Side-chain changes in a minibinder against a glyoxalase-like protein

A protein surface that mixes acidic loops, exposed backbone and nonpolar patches poses an awkward problem: a binder must displace water from it while compensating the polar groups it buries. The site considered here, on a glyoxalase-like domain-containing protein from Actinomycetota, was such a surface. All structures and outcomes below came from computational prediction, and binding was never measured.

Target sequence: MSVHLDALVLDALDPVALASFWATALRWEVSEAGPDRAVVSPTDGTTFHLSIERVAHPKLGQNRIHLDLTTSSLADQVDSVATLLALGARRIDIGQDPDDDHEVLADPEGNEFCIIGPTNRFLAGCGRLGAVNCDGTRELGVFWSEAFGLPLVWDQDEETAIRVPGTSESMITWSGPPLMPRQGPDRHRFRVRPAAGSSAEAEMERLLALGASRPSADQGRPGAVLIDPDGNEFTLVG

Starting binder, 75 residues: MMTDEEKLREIKRKYRAFLKEQKAKGGKPKRFSEEDARRFLEENGISPDDPIFRQALEDVYWRQKLAEEIDYLRR

Co-folded model of the target and the binder:
Amino acid sequence: MSVHLDALVLDALDPVALASFWATALRWEVSEAGPDRAVVSPTDGTTFHLSIERVAHPKLGQNRIHLDLTTSSLADQVDSVATLLALGARRIDIGQDPDDDHEVLADPEGNEFCIIGPTNRFLAGCGRLGAVNCDGTRELGVFWSEAFGLPLVWDQDEETAIRVPGTSESMITWSGPPLMPRQGPDRHRFRVRPAAGSSAEAEMERLLALGASRPSADQGRPGAVLIDPDGNEFTLVG
Amino acid sequence: MMTDEEKLREIKRKYRAFLKEQKAKGGKPKRFSEEDARRFLEENGISPDDPIFRQALEDVYWRQKLAEEIDYLRR
């Protein structure tokens, strides 16, 4: 019994514009585009998509999730950065060393992400979406490892990672404490579905037993919203 | 430090220099607790009452998190 990652859900003021940006950034395609929702679907055999959903509020603080995009060469890294700056990304200065092998950018809505240099050994063999880098405790990494039925491929110094299988693979990583403080609702969250041979009812019970919790009784939210061990919302659909 | 932006830039520079010094002494830098980060800021002129304190703390956390993205393998 397990769930699989169906989508990374991104909140946006302008879902269509953000979807166009991320389709270019990931070399994926926009498969749905509307004022309240857009979808960016992989073209490289990645097994989850981006679901970009309209919200009324801008980003208030730094996100607990950012994406790491891989590059095949220094020229590819330079070209990737130039392309995304032309599309409305901007460089951000968070104190990184100019000699670091990654470029730190913000997307048009201010969401932080990185373009990783070609010599990164941790992401070697991953697709263009190399990592979903999460700010989370080791307990959260263990929770998701068990929920997805995927082994930890990294478990040191409060840092954990799993590898999402597919023709194109991505890492999901949890960076350990201290966690970035929230300044409002998180702008990114997981959406999961029961794996083949399981059901939403069975997986709900299993996720609660693994350490998820329910939000307050009067939620008014679509689907089954759950709270992971670090207090992040996610949804179970299906 | 004349402006808030200049203060933030300086603290980022000092944190980067601190990490490089720790690395040069051998082994990986110790992960900062929240108390370690607060102390680092205070020792470098950013008190808890400074209006930029929260931003400075977040910048230190971000620098630490980014250093760890591939440092899983470089440690």

The binder's third helix lay across the target's strands and adjoining loops, with further contacts from its first helix, the loop after that helix, and its tail. Each design was made from the best design so far and compared with it. Changed residues always belong to the binder.

1. Histidine in place of Arg31, with lysine in place of Arg75, was predicted to weaken binding greatly. From its loop, Arg31 had hydrogen-bonded to the target backbone at Asp157, Ser175 and Pro177 and formed a salt bridge with Glu159, while Arg75 had paired with target Asp157. No reliable pose emerged. Histidine, shorter and mostly neutral, probably could not maintain that network, though the lysine may also have contributed.

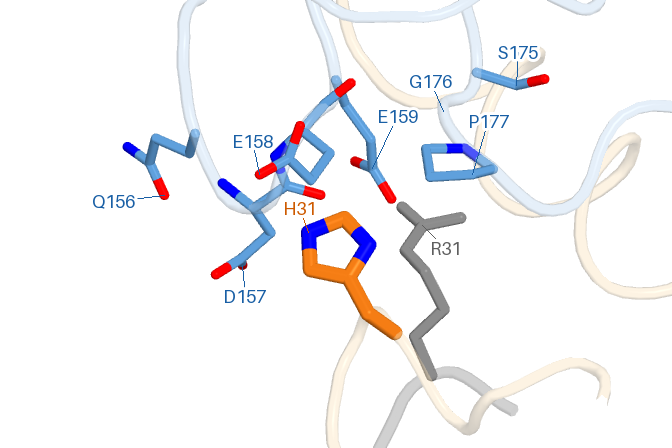
Histidine (orange) in place of Arg31 (gray), overlaid on the earlier pose, with target residues including Asp157, Glu159 and Ser175 in blue. Here and below, any dashes link polar atoms that lie close in one sampled model; the text follows the consensus of the predictions, so the two can differ.

2. Leucine in place of Tyr61, valine in place of Trp62 and isoleucine in place of Tyr72 were predicted to diminish binding. These third-helix rings had covered target residues including Met180, Ile94 and Trp154, respectively. The variant could not be placed with confidence, so a loss of buried surface was only a plausible explanation.

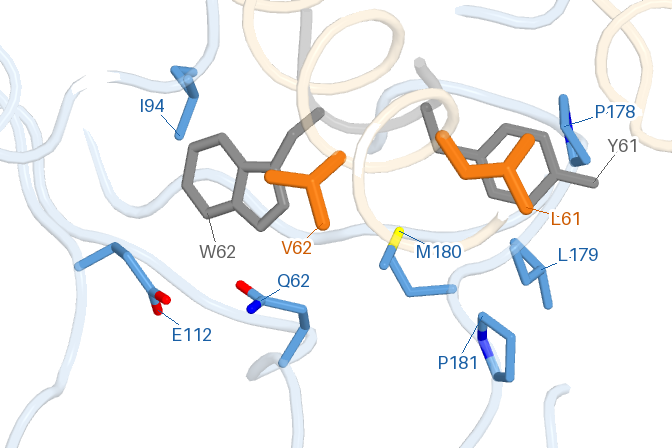
Valine in place of Trp62 and leucine in place of Tyr61, near target Ile94, Glu112, Pro178 and Met180.

3. With alanine in place of Lys12 and arginine in place of Glu68, binding was predicted to weaken sharply. Lys12, on the first helix, had rested along target Asp93 to Gly95 and bonded to the backbone there. Glu68 had sat near target Glu159, so reversing its charge might have relieved repulsion. Without a dependable pose, the cause remained open.

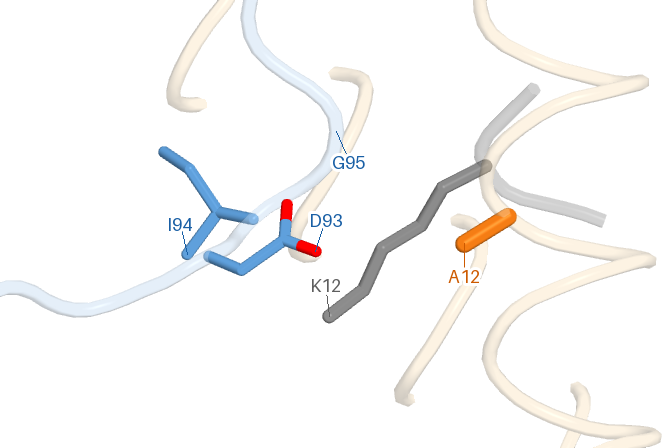
Alanine in place of Lys12, overlaid on the earlier pose beside target Asp93, Ile94 and Gly95.

4. Leucine in place of Lys28, arginine in place of Tyr72 and alanine in place of Leu73 were predicted to diminish binding severely. Lys28 had formed a salt bridge with target Asp157, and the other two had both touched target Phe122. The pose was uncertain, but losing a charge pair and nonpolar cover together may have been costly.

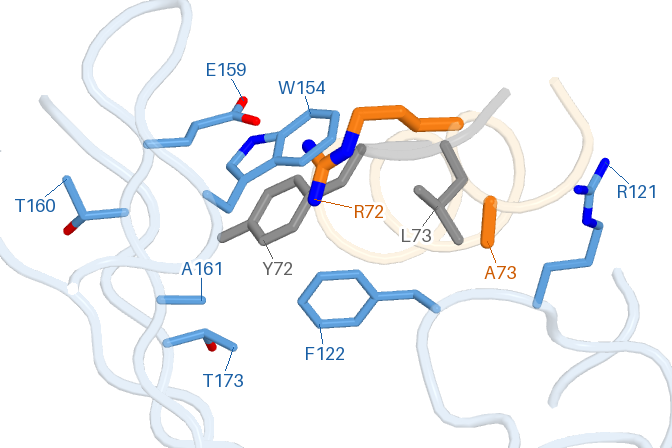
Arginine in place of Tyr72 and alanine in place of Leu73, overlaid on the earlier pose near target Phe122, Trp154 and Glu159.

5. Isoleucine in place of Tyr61, aspartate in place of Glu69 and arginine in place of Tyr72 were predicted to strengthen binding. Ile61 still lay against target Pro178 and Met180. The shorter Asp69 bonded to target Asn133 instead of His66 and no longer crowded the like charge of target Asp68. Arg72 traded aromatic packing for a salt bridge with target Glu159, suggesting that this arginine alone did not explain design 4. All three changes were carried forward, their separate effects unknown.

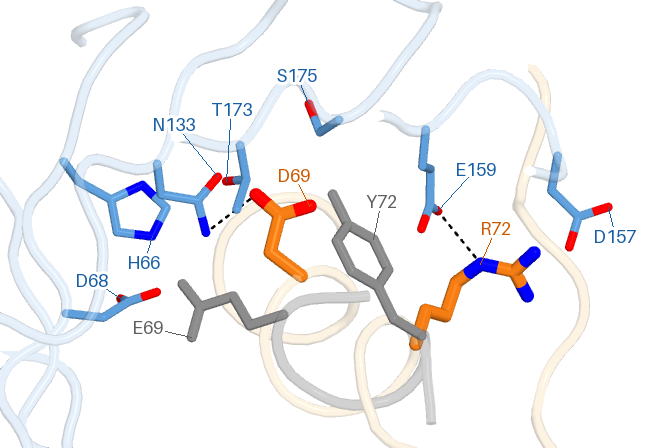
Arginine in place of Tyr72 and aspartate in place of Glu69, with target His66, Asp68, Asn133 and Glu159.

6. Alanine in place of both Ile61 and Asp69, with histidine in place of Lys65, was predicted to weaken binding greatly. Lys65 had paired with target Asp135 and bonded to Ser175 and the backbone of Gly176 and Pro178. Histidine probably lacked the reach and charge for this, and the alanines gave up bulk and a hydrogen-bonding group. No trustworthy pose was available to confirm this.

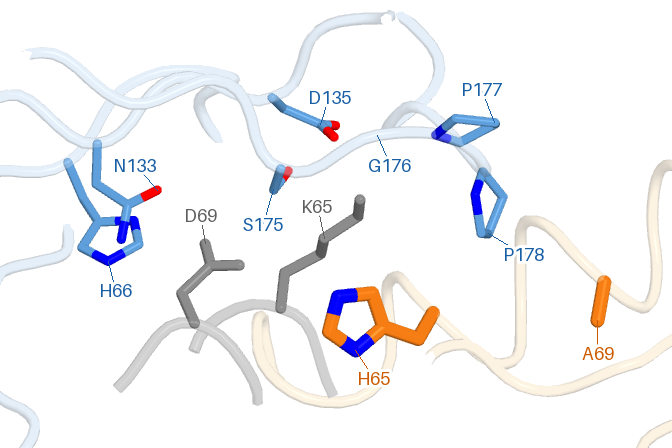
Histidine in place of Lys65 and alanine in place of Asp69, overlaid on the earlier pose near target Asn133, Asp135 and Ser175.

7. On its own, histidine in place of Glu58 was predicted to diminish binding. Both side chains touched target Pro181 and hydrogen-bonded to Gln183, so the local contacts offered little explanation. Farther along the third helix, binder Trp62 lost a hydrogen bond to target Glu112, and binder Leu66 lost its contact with the same residue.

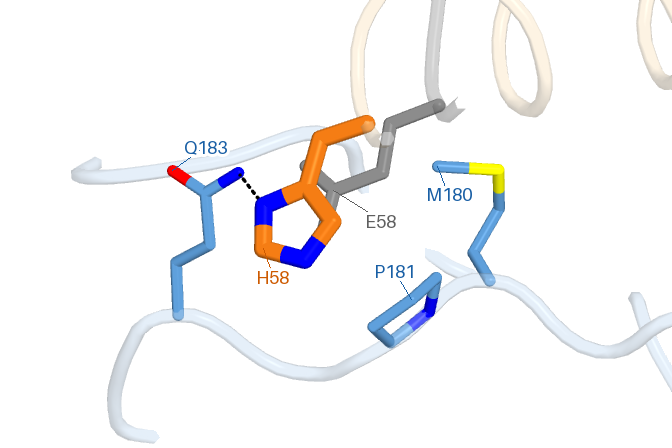
Histidine in place of Glu58, beside target Met180, Pro181 and Gln183.

8. Valine in place of Arg63 was predicted to boost binding. The arginine had hydrogen-bonded to the target backbone at Asp93 and Ile94, whereas valine kept only the packing against Ile94. A compact nonpolar group may have covered that isoleucine at a lower cost in dehydration and lost flexibility. Among other shifts, binder Lys20 gained a salt bridge with target Asp97. The valine was retained.

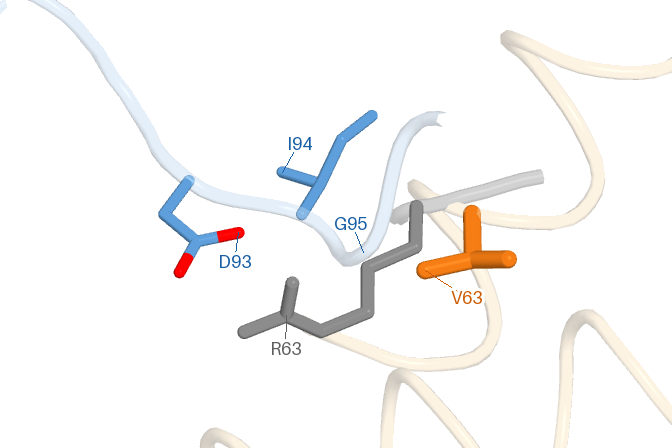
Valine in place of Arg63, beside target Asp93, Ile94 and Gly95.

9. With tyrosine in place of Arg16 and glutamate in place of Arg39, binding was predicted to strengthen. Arg16 had touched target Gly95 and paired with Asp100. Tyrosine covered both Ile94 and Gly95 while hydrogen-bonding to Asp100, and binder Arg13 now reached target Asp93 and Ile94. Position 39, on the second helix, made no lasting contact in either form. Tyrosine thus seemed the likelier contributor, although it was not tested alone. Both changes entered the best design so far.

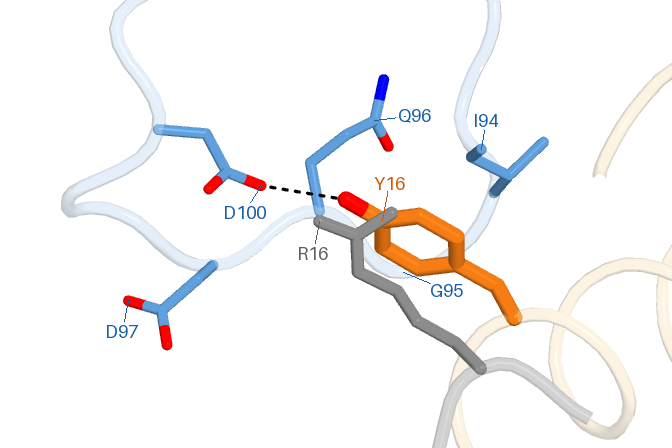
Tyrosine in place of Arg16, near target Ile94, Gly95 and Asp100.

10. Arginine in place of Glu34 and glutamine in place of Glu58 were predicted to diminish binding sharply. Position 34, previously at the fringe, gained a bond to the backbone of target Leu179. Glu58, however, had bonded to target Gln183 and the backbone of Gln62, whereas glutamine merely rested on Pro181. A charged acceptor may have suited this spot better than a neutral amide.

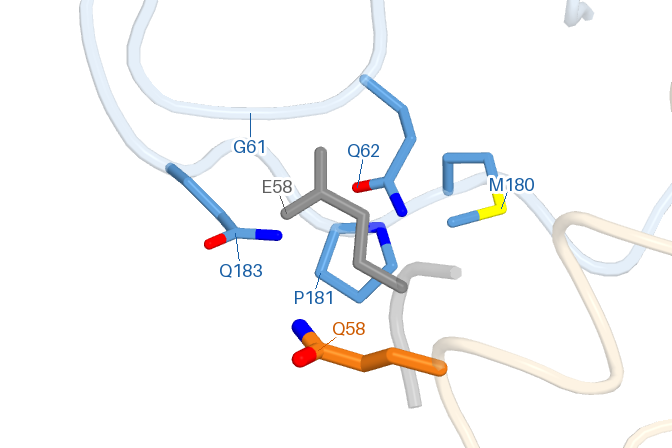
Glutamine in place of Glu58, near target Gln62, Pro181 and Gln183.

11. Arginine in place of Lys20, together with valine in place of Arg72, was predicted to weaken binding. The salt bridge from position 20 moved from target Asp97 to Asp100. Arg72 had lain across target Phe122, Trp154 and Thr173 while pairing with Glu159, but valine touched only His102. Losing both reach and charge there was the more apparent cost.

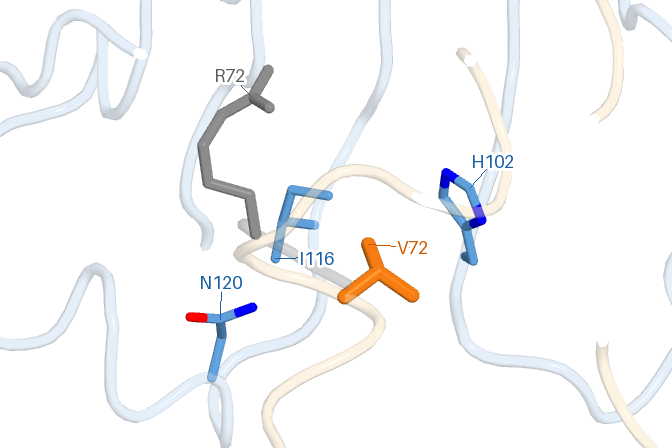
Valine in place of Arg72, with the earlier binder overlaid on the new pose near target His102, Ile116 and Asn120.

12. Aspartate in place of Arg31 and glutamine in place of Arg74 were predicted to weaken binding severely. Asp31 kept none of the arginine's contacts, plausibly because a carboxylate cannot donate hydrogen bonds to backbone carbonyls and would repel target Glu159. Position 74 exchanged a salt bridge with target Asp100 for contact with Asn120, and the binder shifted on the target.

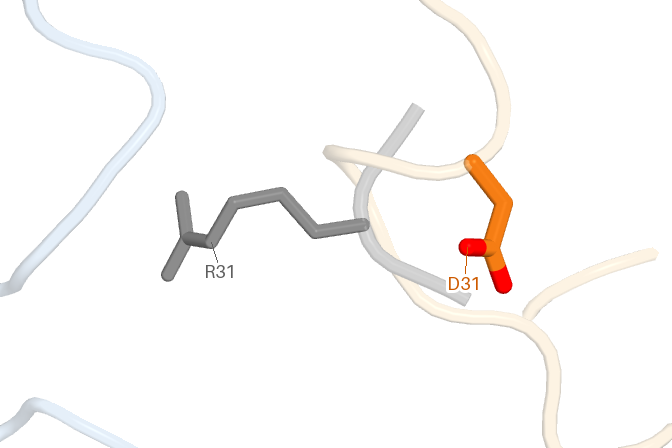
Aspartate in place of Arg31, with the earlier binder overlaid on the new pose and no target residue near enough to draw.

13. With tryptophan in place of Tyr16 and phenylalanine in place of Leu73, binding was predicted to diminish. Tryptophan preserved the tyrosine's contacts and added target Gln96. Leu73 had nestled among target Ile116, Asn120, Phe122 and Leu123, whereas phenylalanine met only Phe122 and Trp154, and binder Arg72 lost contact with that tryptophan. The rigid ring may have fitted the end of the helix less comfortably.

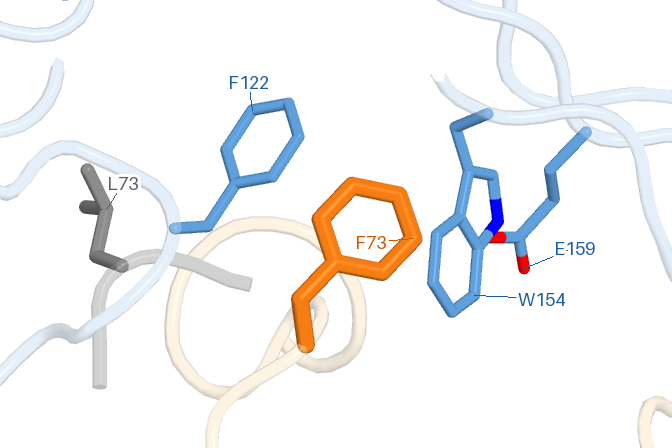
Phenylalanine in place of Leu73, with the earlier binder overlaid on the new pose near target Phe122, Trp154 and Glu159.

14. Tyrosine in place of Leu73, as a single change, was predicted to weaken binding. It kept the leucine's partners and added a hydrogen bond to target Asp68, so its own contacts did not explain the result. Binder Arg13, Arg31 and Glu58 each lost some packing, suggesting that accommodating the ring disturbed distant parts of the interface.

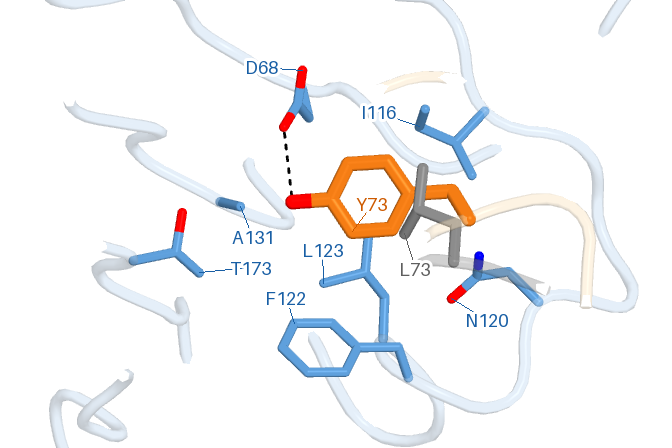
Tyrosine in place of Leu73, among target Asp68, Ile116, Asn120, Phe122 and Leu123.

15. Glutamine in place of Tyr16, glutamate in place of Asp69 and phenylalanine in place of Leu73 were together predicted to diminish binding. Glutamine retained target Gly95 but lost Ile94 and Asp100. Asp69 had by now settled against target His66, near the like-charged Asp68, and glutamate did the same while adding a bond to His102. Phenylalanine kept the leucine's partners this time, leaving position 16 as the most visible loss, though not a proven cause.

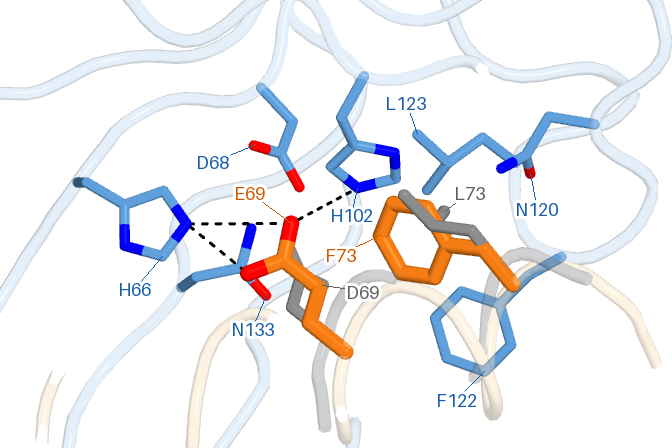
Phenylalanine in place of Leu73 and glutamate in place of Asp69, near target His66, Asp68, His102 and Phe122.

16. Valine in place of Arg31, tyrosine in place of Glu58 and asparagine in place of Asp59 were predicted to weaken binding greatly. Valine only grazed target Pro177, tyrosine lay against target Met180, Pro181 and Gln183 without the glutamate's hydrogen bonds, and asparagine lost the bond to target Gln62. Removing polar anchors from two regions at once probably accounted for the large effect.

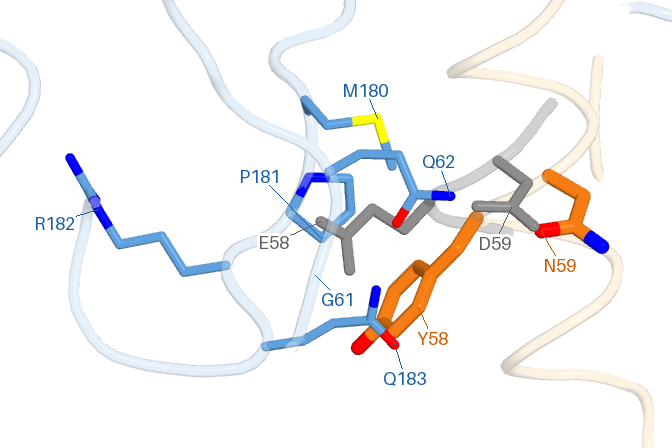
Tyrosine in place of Glu58 and asparagine in place of Asp59, near target Gln62, Met180 and Gln183.

17. With glutamate in place of Arg31 and aspartate in place of Phe32, binding was predicted to diminish sharply. The arginine's network disappeared, as did the phenylalanine's faint contact with target Pro178, and neither acid found a stable partner. As in design 12, negative charge seemed ill suited to face the target's acidic stretch from Asp157 to Glu159.

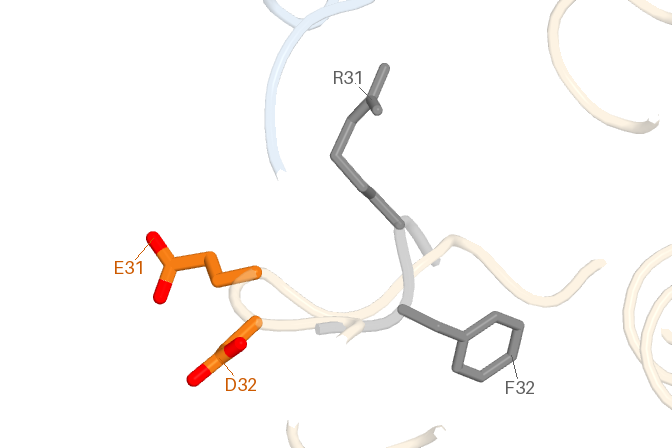
Glutamate in place of Arg31 and aspartate in place of Phe32, with the earlier binder overlaid on the new pose and no target residue near enough to draw.

18. Leucine in place of Glu58, glutamate in place of Leu73 and methionine in place of Arg74 were predicted to weaken binding severely. Leu58 touched target Met180 and Pro181 but made no hydrogen bonds, Glu73 kept only target Asn120, and Met74 lay on target Trp154 instead of pairing with Asp100. The binder moved, perhaps because its polar and nonpolar groups no longer matched the surface beneath them.

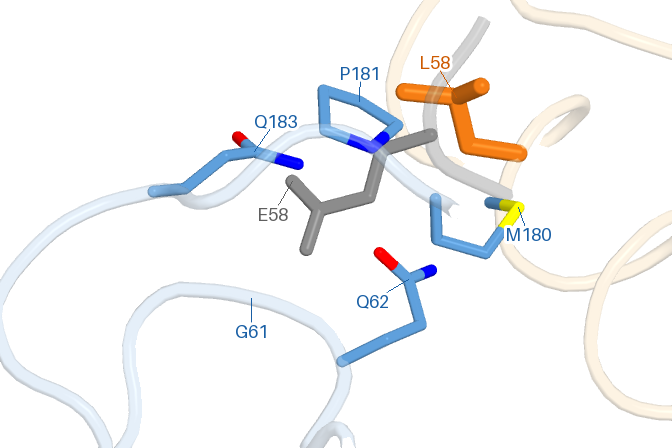
Leucine in place of Glu58, near target Gln62, Met180, Pro181 and Gln183.

Design 9 was the best overall and was predicted to bind far more strongly than the start. It carried Tyr16, Glu39, Ile61, Val63, Asp69 and Arg72.

Final sequence: MMTDEEKLREIKRKYYAFLKEQKAKGGKPKRFSEEDAREFLEENGISPDDPIFRQALEDVIWVQKLAEDIDRLRR

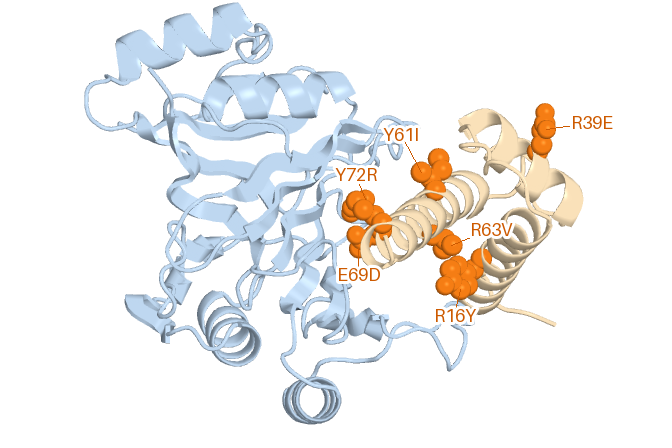
The final complex, with the target pale blue, the binder pale orange and the side chains that differ from the start as orange spheres.

The predictions favored long, positively charged side chains facing the target's acids: binder Arg31 and Arg72 at Glu159, and binder Lys65 at Asp135. Arg31 and Lys65 also bonded to the target backbone, and every design that replaced either fared far worse, though always alongside other changes. At binder position 58, glutamate, bridging target Gln62 and Gln183, was preferred over every alternative tried. A short acid at position 69 belonged to a favored combination.

For packing, the predictions favored binder Val63 and Tyr16 over target Ile94, binder Ile61 against target Pro178 and Met180, and binder Leu73 in the patch around target Phe122, with the broad ring of binder Trp62 retained. They argued against short or acidic residues at binder position 31, neutral ones at 58, small branched ones at 72, and aromatic, acidic or very small ones at 73. An extra hydrogen bond was no guarantee of stronger predicted binding: at positions 63 and 73, the favored side chain was the simpler nonpolar one.